# Mutating a minibinder against a Nitrincola acetyltransferase

How can a small protein cover a surface where greasy side chains lie among glutamates, serines and exposed loop backbone? Burying hydrocarbon is favorable, but stripping water from a polar group is costly unless a new partner replaces it. The site belongs to a putative acetyltransferase from Nitrincola, and the binder has 81 residues.

Target sequence: MAGLPSVRRMVLQDLVSVVEIQAMCYTEVVLESIESLASKLAVSPETCFVACEGEKVVGYLLALPWTSSAPPELNRVNDQACKEPDCVYLHDLAVSPYARKTGAGQLLVRQFLTTSEEFGFSRATLTAVQGSQAYWQRYGFCPVTPSDTLKRKLASYGEEAVFMKYGD

Starting binder: DEAEVRATLAKLRRLRRRVSGEEREAVEVMIELLEVAPDLKLGPFFDRIGRIAEANGNRLPESDRRLARIGGRIDRAIQAQ

A model of the two together, with the target as the first chain:
Amino acid sequence: MAGLPSVRRMVLQDLVSVVEIQAMCYTEVVLESIESLASKLAVSPETCFVACEGEKVVGYLLALPWTSSAPPELNRVNDQACKEPDCVYLHDLAVSPYARKTGAGQLLVRQFLTTSEEFGFSRATLTAVQGSQAYWQRYGFCPVTPSDTLKRKLASYGEEAVFMKYGD
Amino acid sequence: DEAEVRATLAKLRRLRRRVSGEEREAVEVMIELLEVAPDLKLGPFFDRIGRIAEANGNRLPESDRRLARIGGRIDRAIQAQ
């Protein structure tokens, strides 16, 4: 087995590898477009990362500053920064099936949390789908009891979607 | 190199004025990609998207499938000049 993957900032050239990993990991949904991914990277390059084995991208994490009240709209081109961000929103995390059990996901999440603290936000948020809540709870994310407004926004994520927060 | 990227961008900007619809959309994305990432090799980039499209069909958004098809063709034509 190769040594631990390295983590670095994502660059535009990585986006095809990101789509490739998404295709392997998300089998029942329409994948996010290159344009949508590029818009998130352009808004917040400092909060988007890849995990690499040598030069091969084997995992990624997309995040952006956002409001802690609700998730962003799915599959939208985000060509404007959030006006009054109070958290870093973890948009997506995935690891190639061929690199599972290498610690790539853990390294990516730890980099995200470290970066969120360095940005000075006291909290991070995400939307857990398809039974992933327990995974995020291990990192200290806790479910948020949704308001009526949040319930409506979560509907587009699926019936089992749970908005979660880390920190204060 | 910088000279090659500048020449490719000039060709793309001229082409943008002469095309419409899906072709113009592809040219605009190609220009944006090179402006943000001048070292990006557009040919290999679109080839990889094309292979992902073959493997995944309409799970890959139509904009990406179109970009791979049309962008690849345009890139090959420009590089042949």

All structures and binding outcomes here come from computation, not measurement. Each variant is built on, and compared with, the reference: the leading design at that point, initially the starting binder. Mutations are always in the binder, and target residues are identified as such.

## p.Phe45Leu and p.Arg59Met

What follows from leucine at 45 in helix 3 and methionine at loop position 59? The modelled interface deteriorates sharply, leaving no reliable placement. In the reference, Phe45 rests on target Val16, while Arg59 hydrogen-bonds to the backbone of target Tyr26, Val29 and Leu31. Losing the ring or the polar side chain could be responsible.

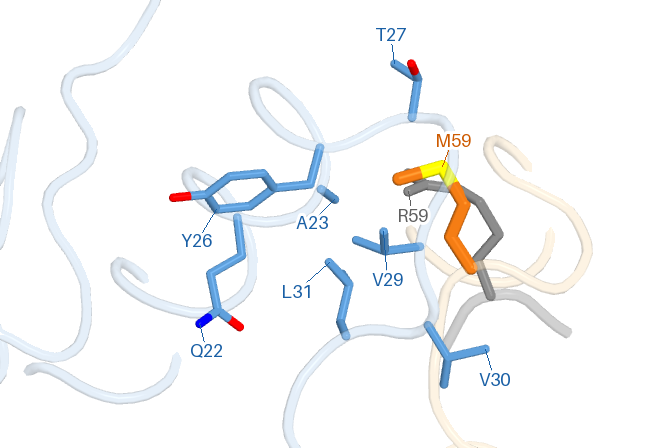
p.Arg59Met near target Tyr26, Thr27 and Leu31, with the old side chain gray, the new one orange and target residues blue. Each close-up shows one of several predicted models, with close polar atoms joined by dashes; the text goes by what most predictions agree on, which may be fewer bonds.

## p.Val36Leu

Does an extra carbon at 36 in helix 2 matter? The modelled interface improves, and this variant becomes the reference. Valine lies against target Leu12, whereas leucine reaches target Ala42, probably extending the nonpolar contact. Phe45 also gains target Ile34. The improvement comes despite Arg59 losing its bond to target Val29 and binder Glu32 approaching the like-charged target Glu35.

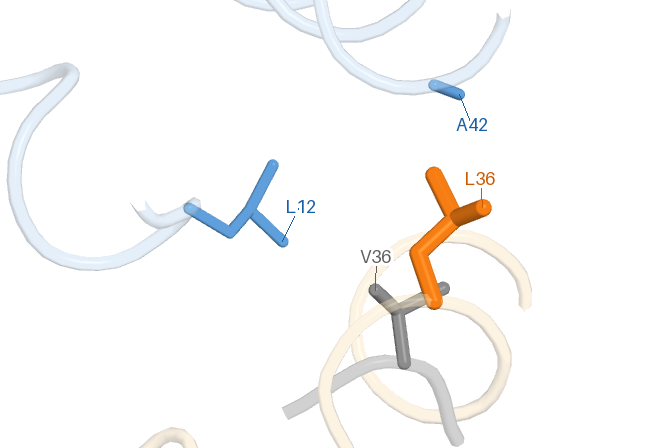
p.Val36Leu with target Leu12 and Ala42.

## p.Arg59Trp

How does tryptophan fare at loop position 59? It brings a large deterioration in the modelled interface. The ring meets target Thr27 and Glu28, but the hydrogen bonds to the backbone of target Tyr26 and Leu31 disappear. Bulk apparently cannot replace a flexible hydrogen-bond donor.

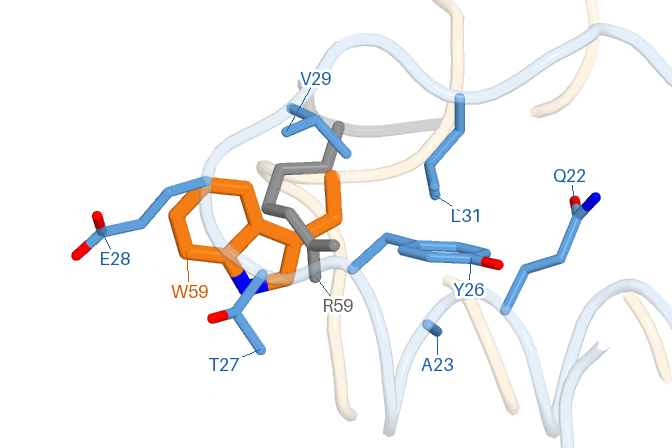
p.Arg59Trp with target Tyr26, Thr27, Glu28 and Leu31.

## p.Leu33Val and p.Arg59Ile

What about branched side chains at 33 in helix 2 and 59 in the loop? The modelled interface deteriorates severely. Val33 only grazes target Leu12, which leucine contacts properly. Ile59 keeps the main-chain bond with target Leu31, but its hydrocarbon side chain cannot bond to target Tyr26. Either loss may contribute.

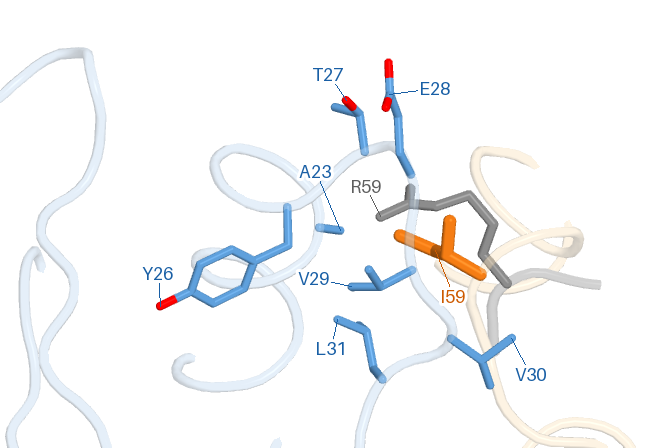
p.Arg59Ile with target Tyr26, Thr27 and Leu31.

## p.Leu33Ile and p.Leu36Ile

What happens when these two helix 2 leucines become their isomer? Deterioration of the modelled interface is steep. Both isoleucines touch target Leu12, but position 36 no longer reaches target Ala42. Branching next to the backbone may restrict the fit and suit the helix less well.

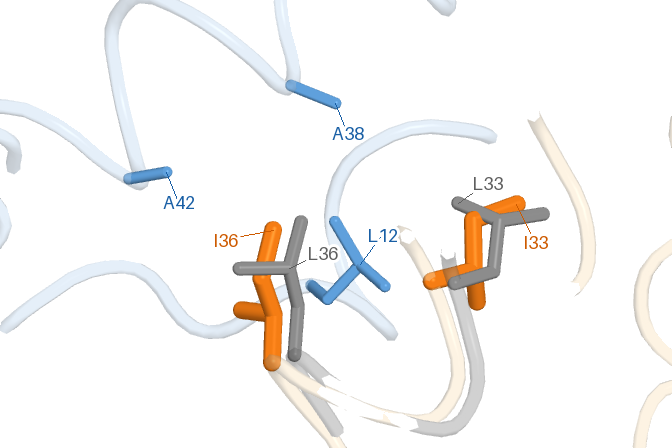
p.Leu33Ile and p.Leu36Ile with target Leu12, Ala38 and Ala42.

## p.Asn58Lys

Does a positive charge at loop position 58 make a difference? The modelled interface is essentially unchanged, so the reference stands. Both asparagine and lysine merely brush target Val30, suggesting a peripheral position.

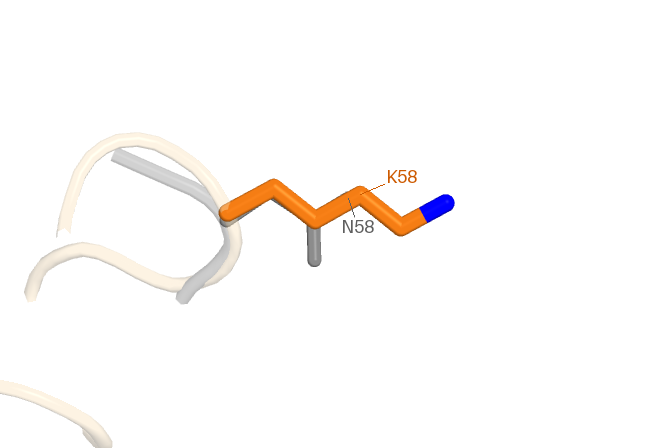
p.Asn58Lys, with no target residue near enough to draw.

## p.Leu40Asp and p.Arg48Leu

What comes of an acid at loop position 40 and leucine at 48 in helix 3? The modelled interface deteriorates drastically, and the binder finds no dependable position. In the reference, Leu40 leans on target Gln13, while Arg48 hydrogen-bonds to target Ser17 and forms a salt bridge with target Glu20. Leucine can make neither bond, and aspartate is costly to bury, so both mutations are suspect.

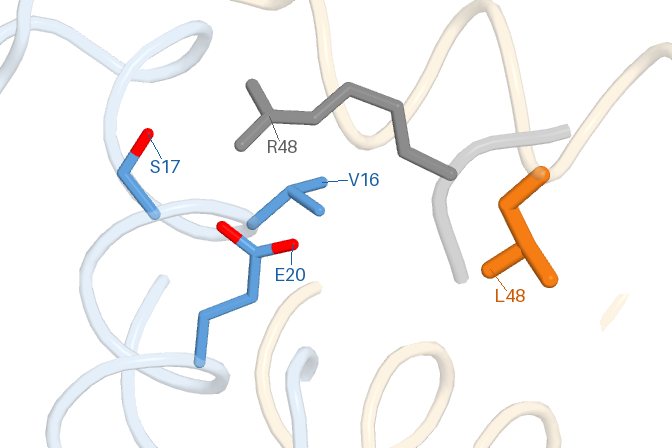
p.Arg48Leu overlaid on the reference pose, with target Val16, Ser17 and Glu20.

## p.Ile49Leu and p.Asn56His

How do leucine at 49 and histidine at 56, both in helix 3, perform? Together they improve the modelled interface and join the reference. His56 settles against target Ala23, which asparagine hardly reaches. Position 49 keeps target Ile34 but gives up target Val16. Elsewhere, Leu36 gains target Leu12 and Leu60 gains target Val19. Broader packing is a plausible cause, though neither mutation can be credited alone.

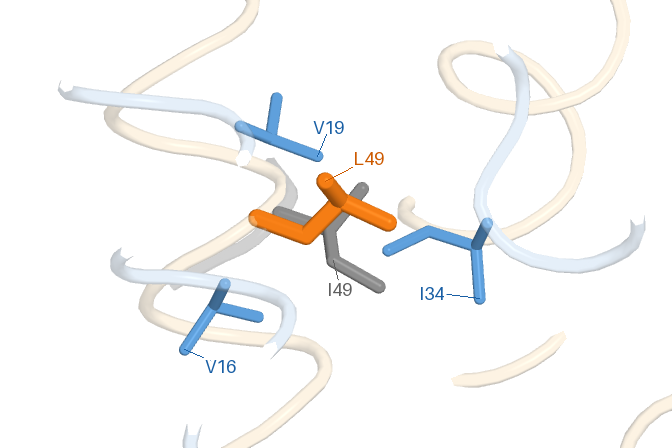
p.Ile49Leu with target Val16, Val19 and Ile34.

## p.Ile52Val

What does trimming a carbon from 52 in helix 3 do? The modelled interface holds about level, and the reference keeps isoleucine. Valine touches the same target residues, Val16 and Glu20, and Leu49 picks up target Val16. The extra carbon seems dispensable.

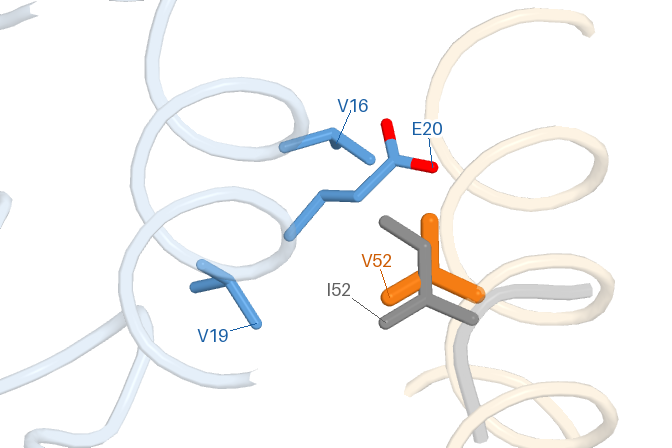
p.Ile52Val with target Val16, Val19 and Glu20.

## p.Pro61Asn and p.Asp64His

What results from asparagine at loop position 61 and histidine at 64 in helix 4? The modelled interface deteriorates. Proline's contact along target Leu31 to Ser33 gives way to a hydrogen bond with the target Leu31 backbone. His64 bonds to the backbone of target Glu32 instead of Ile34. The new bonds may not repay the loss of a rigid proline and an aspartate suited to accepting a backbone NH.

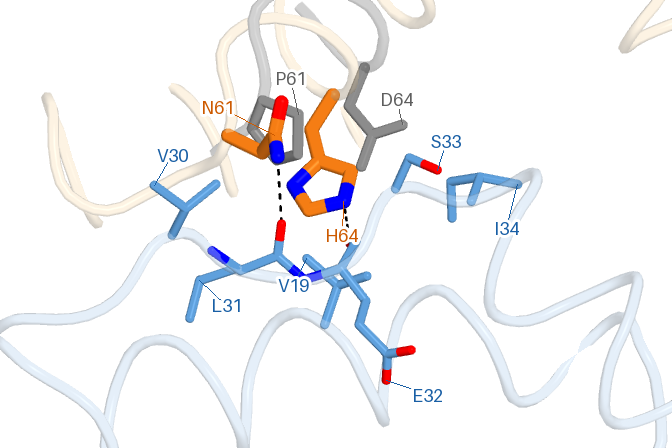
p.Pro61Asn and p.Asp64His with target Val19 and Val30 through Ile34.

## p.Leu49Tyr and p.Leu67Ile

How does tyrosine at 49 in helix 3 combine with isoleucine at 67 in helix 4? Little changes in the modelled interface overall, and neither mutation is kept. Tyr49 adds target Val16 and Val19 to its contact with target Ile34. However, positions 67 and 64 stop resting on target Ile34, and Leu60 leaves target Val19. Gains and losses may cancel.

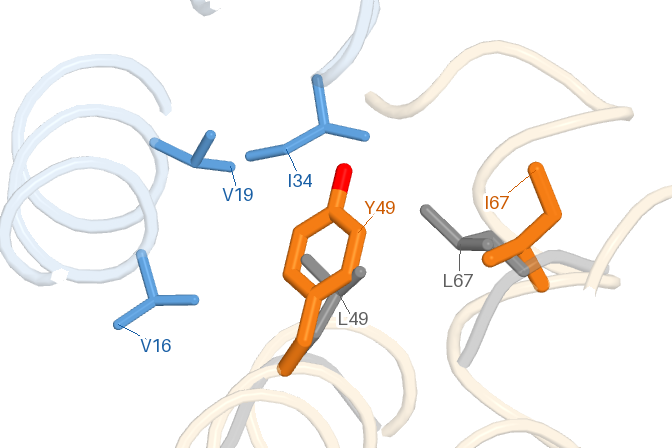
p.Leu49Tyr and p.Leu67Ile with target Val16, Val19 and Ile34.

## p.Leu36Ala and p.Leu60Phe

What if 36 in helix 2 shrinks while loop residue 60 grows? The modelled interface deteriorates greatly. Ala36 loses target Ala42 and scarcely reaches target Leu12. Phe60 keeps target Val19 and adds target Leu31, but Arg59 loses a bond to the target Ala23 backbone. A gap at 36, a disturbed loop or both could explain this.

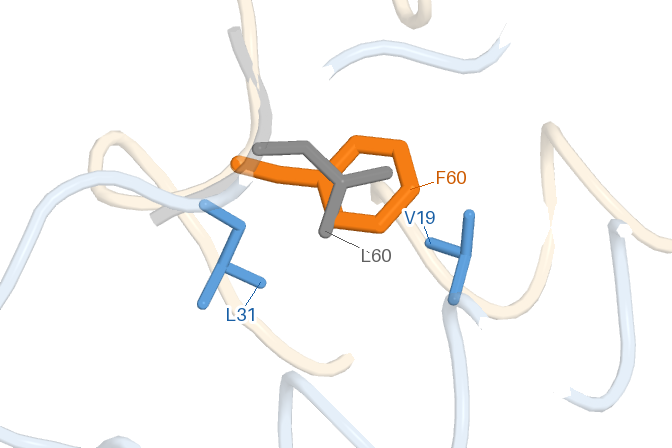
p.Leu60Phe with target Val19 and Leu31.

## p.Leu36Val and p.His56Asn

What is the effect of restoring the starting residues at 36 in helix 2 and 56 in helix 3? The modelled interface deteriorates. Val36 keeps target Leu12 but misses target Ala42, Asn56 only skims target Ala23, and Leu60 loses target Val19. This agrees with the earlier benefit of Leu36 without isolating the role of His56.

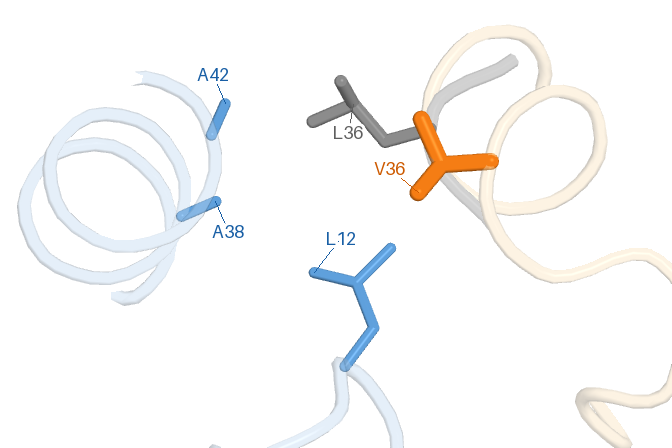
p.Leu36Val with target Leu12, Ala38 and Ala42.

## p.Val29Thr and p.Leu33Trp

How does helix 2 respond to a hydroxyl at 29 and an indole at 33? The modelled interface improves, making this variant the reference. Thr29 hydrogen-bonds to target Glu35, which valine only brushes. Trp33 spreads beyond target Leu12 to Ile34, Glu35 and Ala38, and binder Glu32 no longer sits near target Glu35. The new bond, wider burial and reduced repulsion may all help.

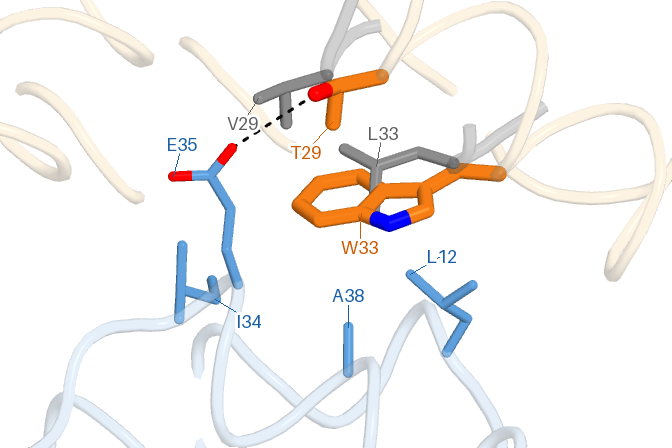
p.Val29Thr and p.Leu33Trp with target Leu12, Ile34, Glu35 and Ala38.

## p.Phe45His and p.Leu49Asn

What do polar residues at 45 and 49 in helix 3 bring? The modelled interface deteriorates dramatically, with no trustworthy binding arrangement. In the reference, Phe45 nestles among target Leu12, Gln13, Leu15, Val16 and Ile34, and Leu49 also touches target Ile34. This largely greasy patch probably offers polar side chains little in exchange for their water.

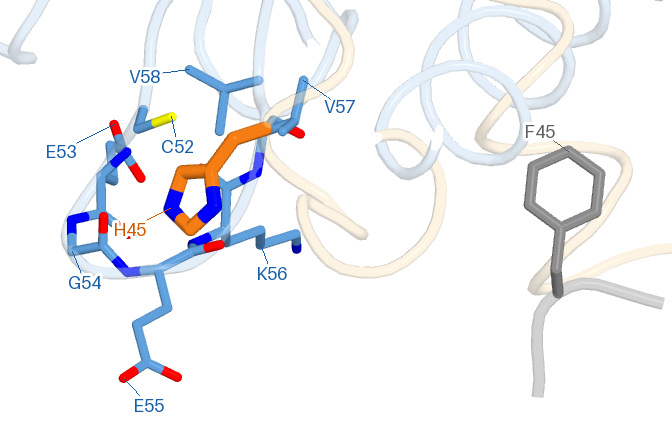
p.Phe45His overlaid on the reference pose, with target Cys52 through Val58.

## p.Arg48Lys and p.Leu49Val

How do two conservative mutations in helix 3 turn out? The modelled interface deteriorates. Val49 still touches target Ile34 and Lys48 still touches target Val16, but the bond to target Ser17 and the salt bridge with target Glu20 vanish. Charge alone seems insufficient at 48, although the smaller valine may share the blame.

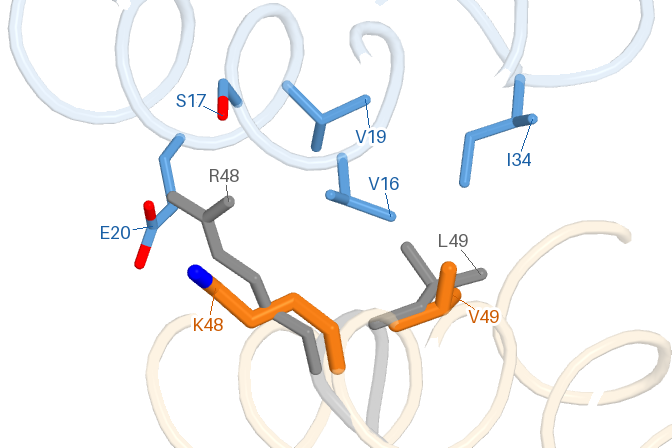
p.Arg48Lys and p.Leu49Val with target Val16, Ser17, Glu20 and Ile34.

## p.Trp33Leu and p.Arg48Thr

What follows from leucine at 33 in helix 2 and threonine at 48 in helix 3? The pair makes the modelled interface deteriorate. Leu33 retains only target Leu12, and binder Glu32 again nears target Glu35. Thr48 touches target Val16 but engages neither target Ser17 nor Glu20. Both losses plausibly count.

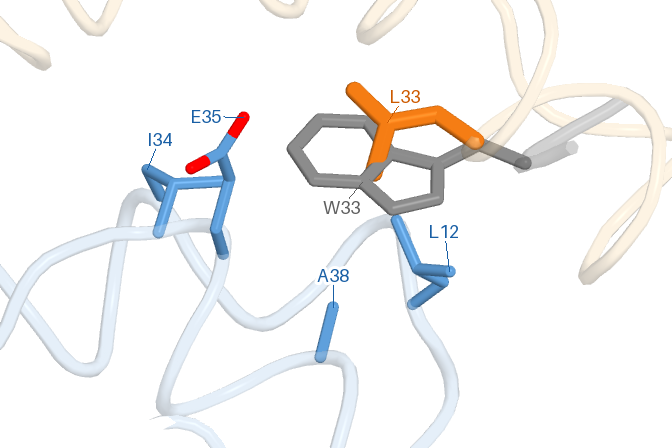
p.Trp33Leu with target Leu12, Ile34, Glu35 and Ala38.

## p.Arg59Lys

How does lysine compare with arginine at loop position 59? The modelled interface stays much the same, and arginine remains. Lysine preserves the bonds to the backbone of target Ala23 and Tyr26 and the contact with target Thr27, adding a main-chain bond with target Leu31. Either long, cationic donor appears to serve.

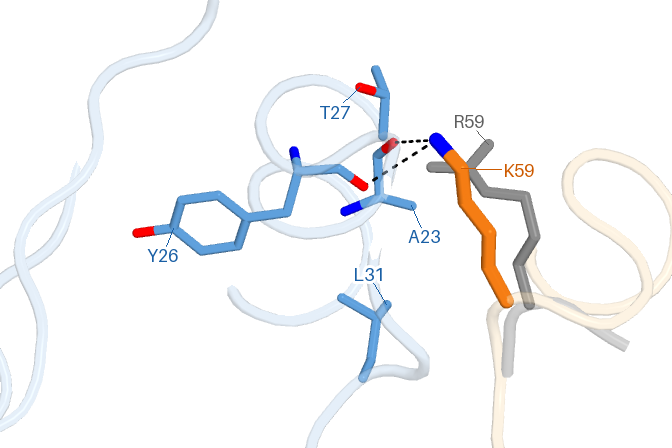
p.Arg59Lys with target Ala23, Tyr26, Thr27 and Leu31.

## The resulting design

The best design overall carries p.Val29Thr, p.Leu33Trp, p.Val36Leu, p.Ile49Leu and p.Asn56His. Its modelled interface is greatly improved over the start and is predicted with confidence.

Final binder: DEAEVRATLAKLRRLRRRVSGEEREAVETMIEWLELAPDLKLGPFFDRLGRIAEAHGNRLPESDRRLARIGGRIDRAIQAQ

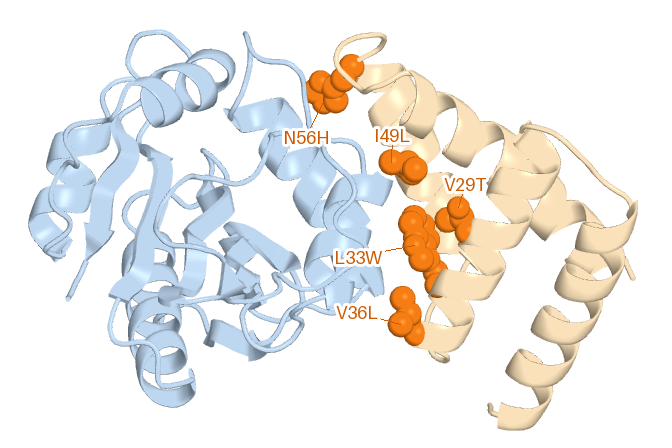
The final complex, with the target pale blue, the binder pale orange and the mutated side chains as orange spheres.

## What this target wants

The predictions favor a hydrophobic center: Phe45 and Leu49 over the patch around target Val16 and Ile34, Trp33 spanning target Leu12 to Ala38, Leu40 beside target Gln13, and Leu36 reaching target Ala42. Of these, only Leu36 is tested alone.

Around that center, they favor matched polar partners: arginine at 48 for target Ser17 and Glu20, arginine or lysine at 59 for the target backbone, and threonine at 29 for target Glu35. His56 against target Ala23, and Pro61 and Asp64 along target Leu31 to Ile34, are also worth keeping. Positions 52 and 58 tolerate the modest changes tried.

Subject to the uncertainty of paired mutations, the predictions disfavor polar residues at 40, 45 and 49, small or β-branched residues at 33 and 36, replacing Arg48, and hydrophobic residues at 59.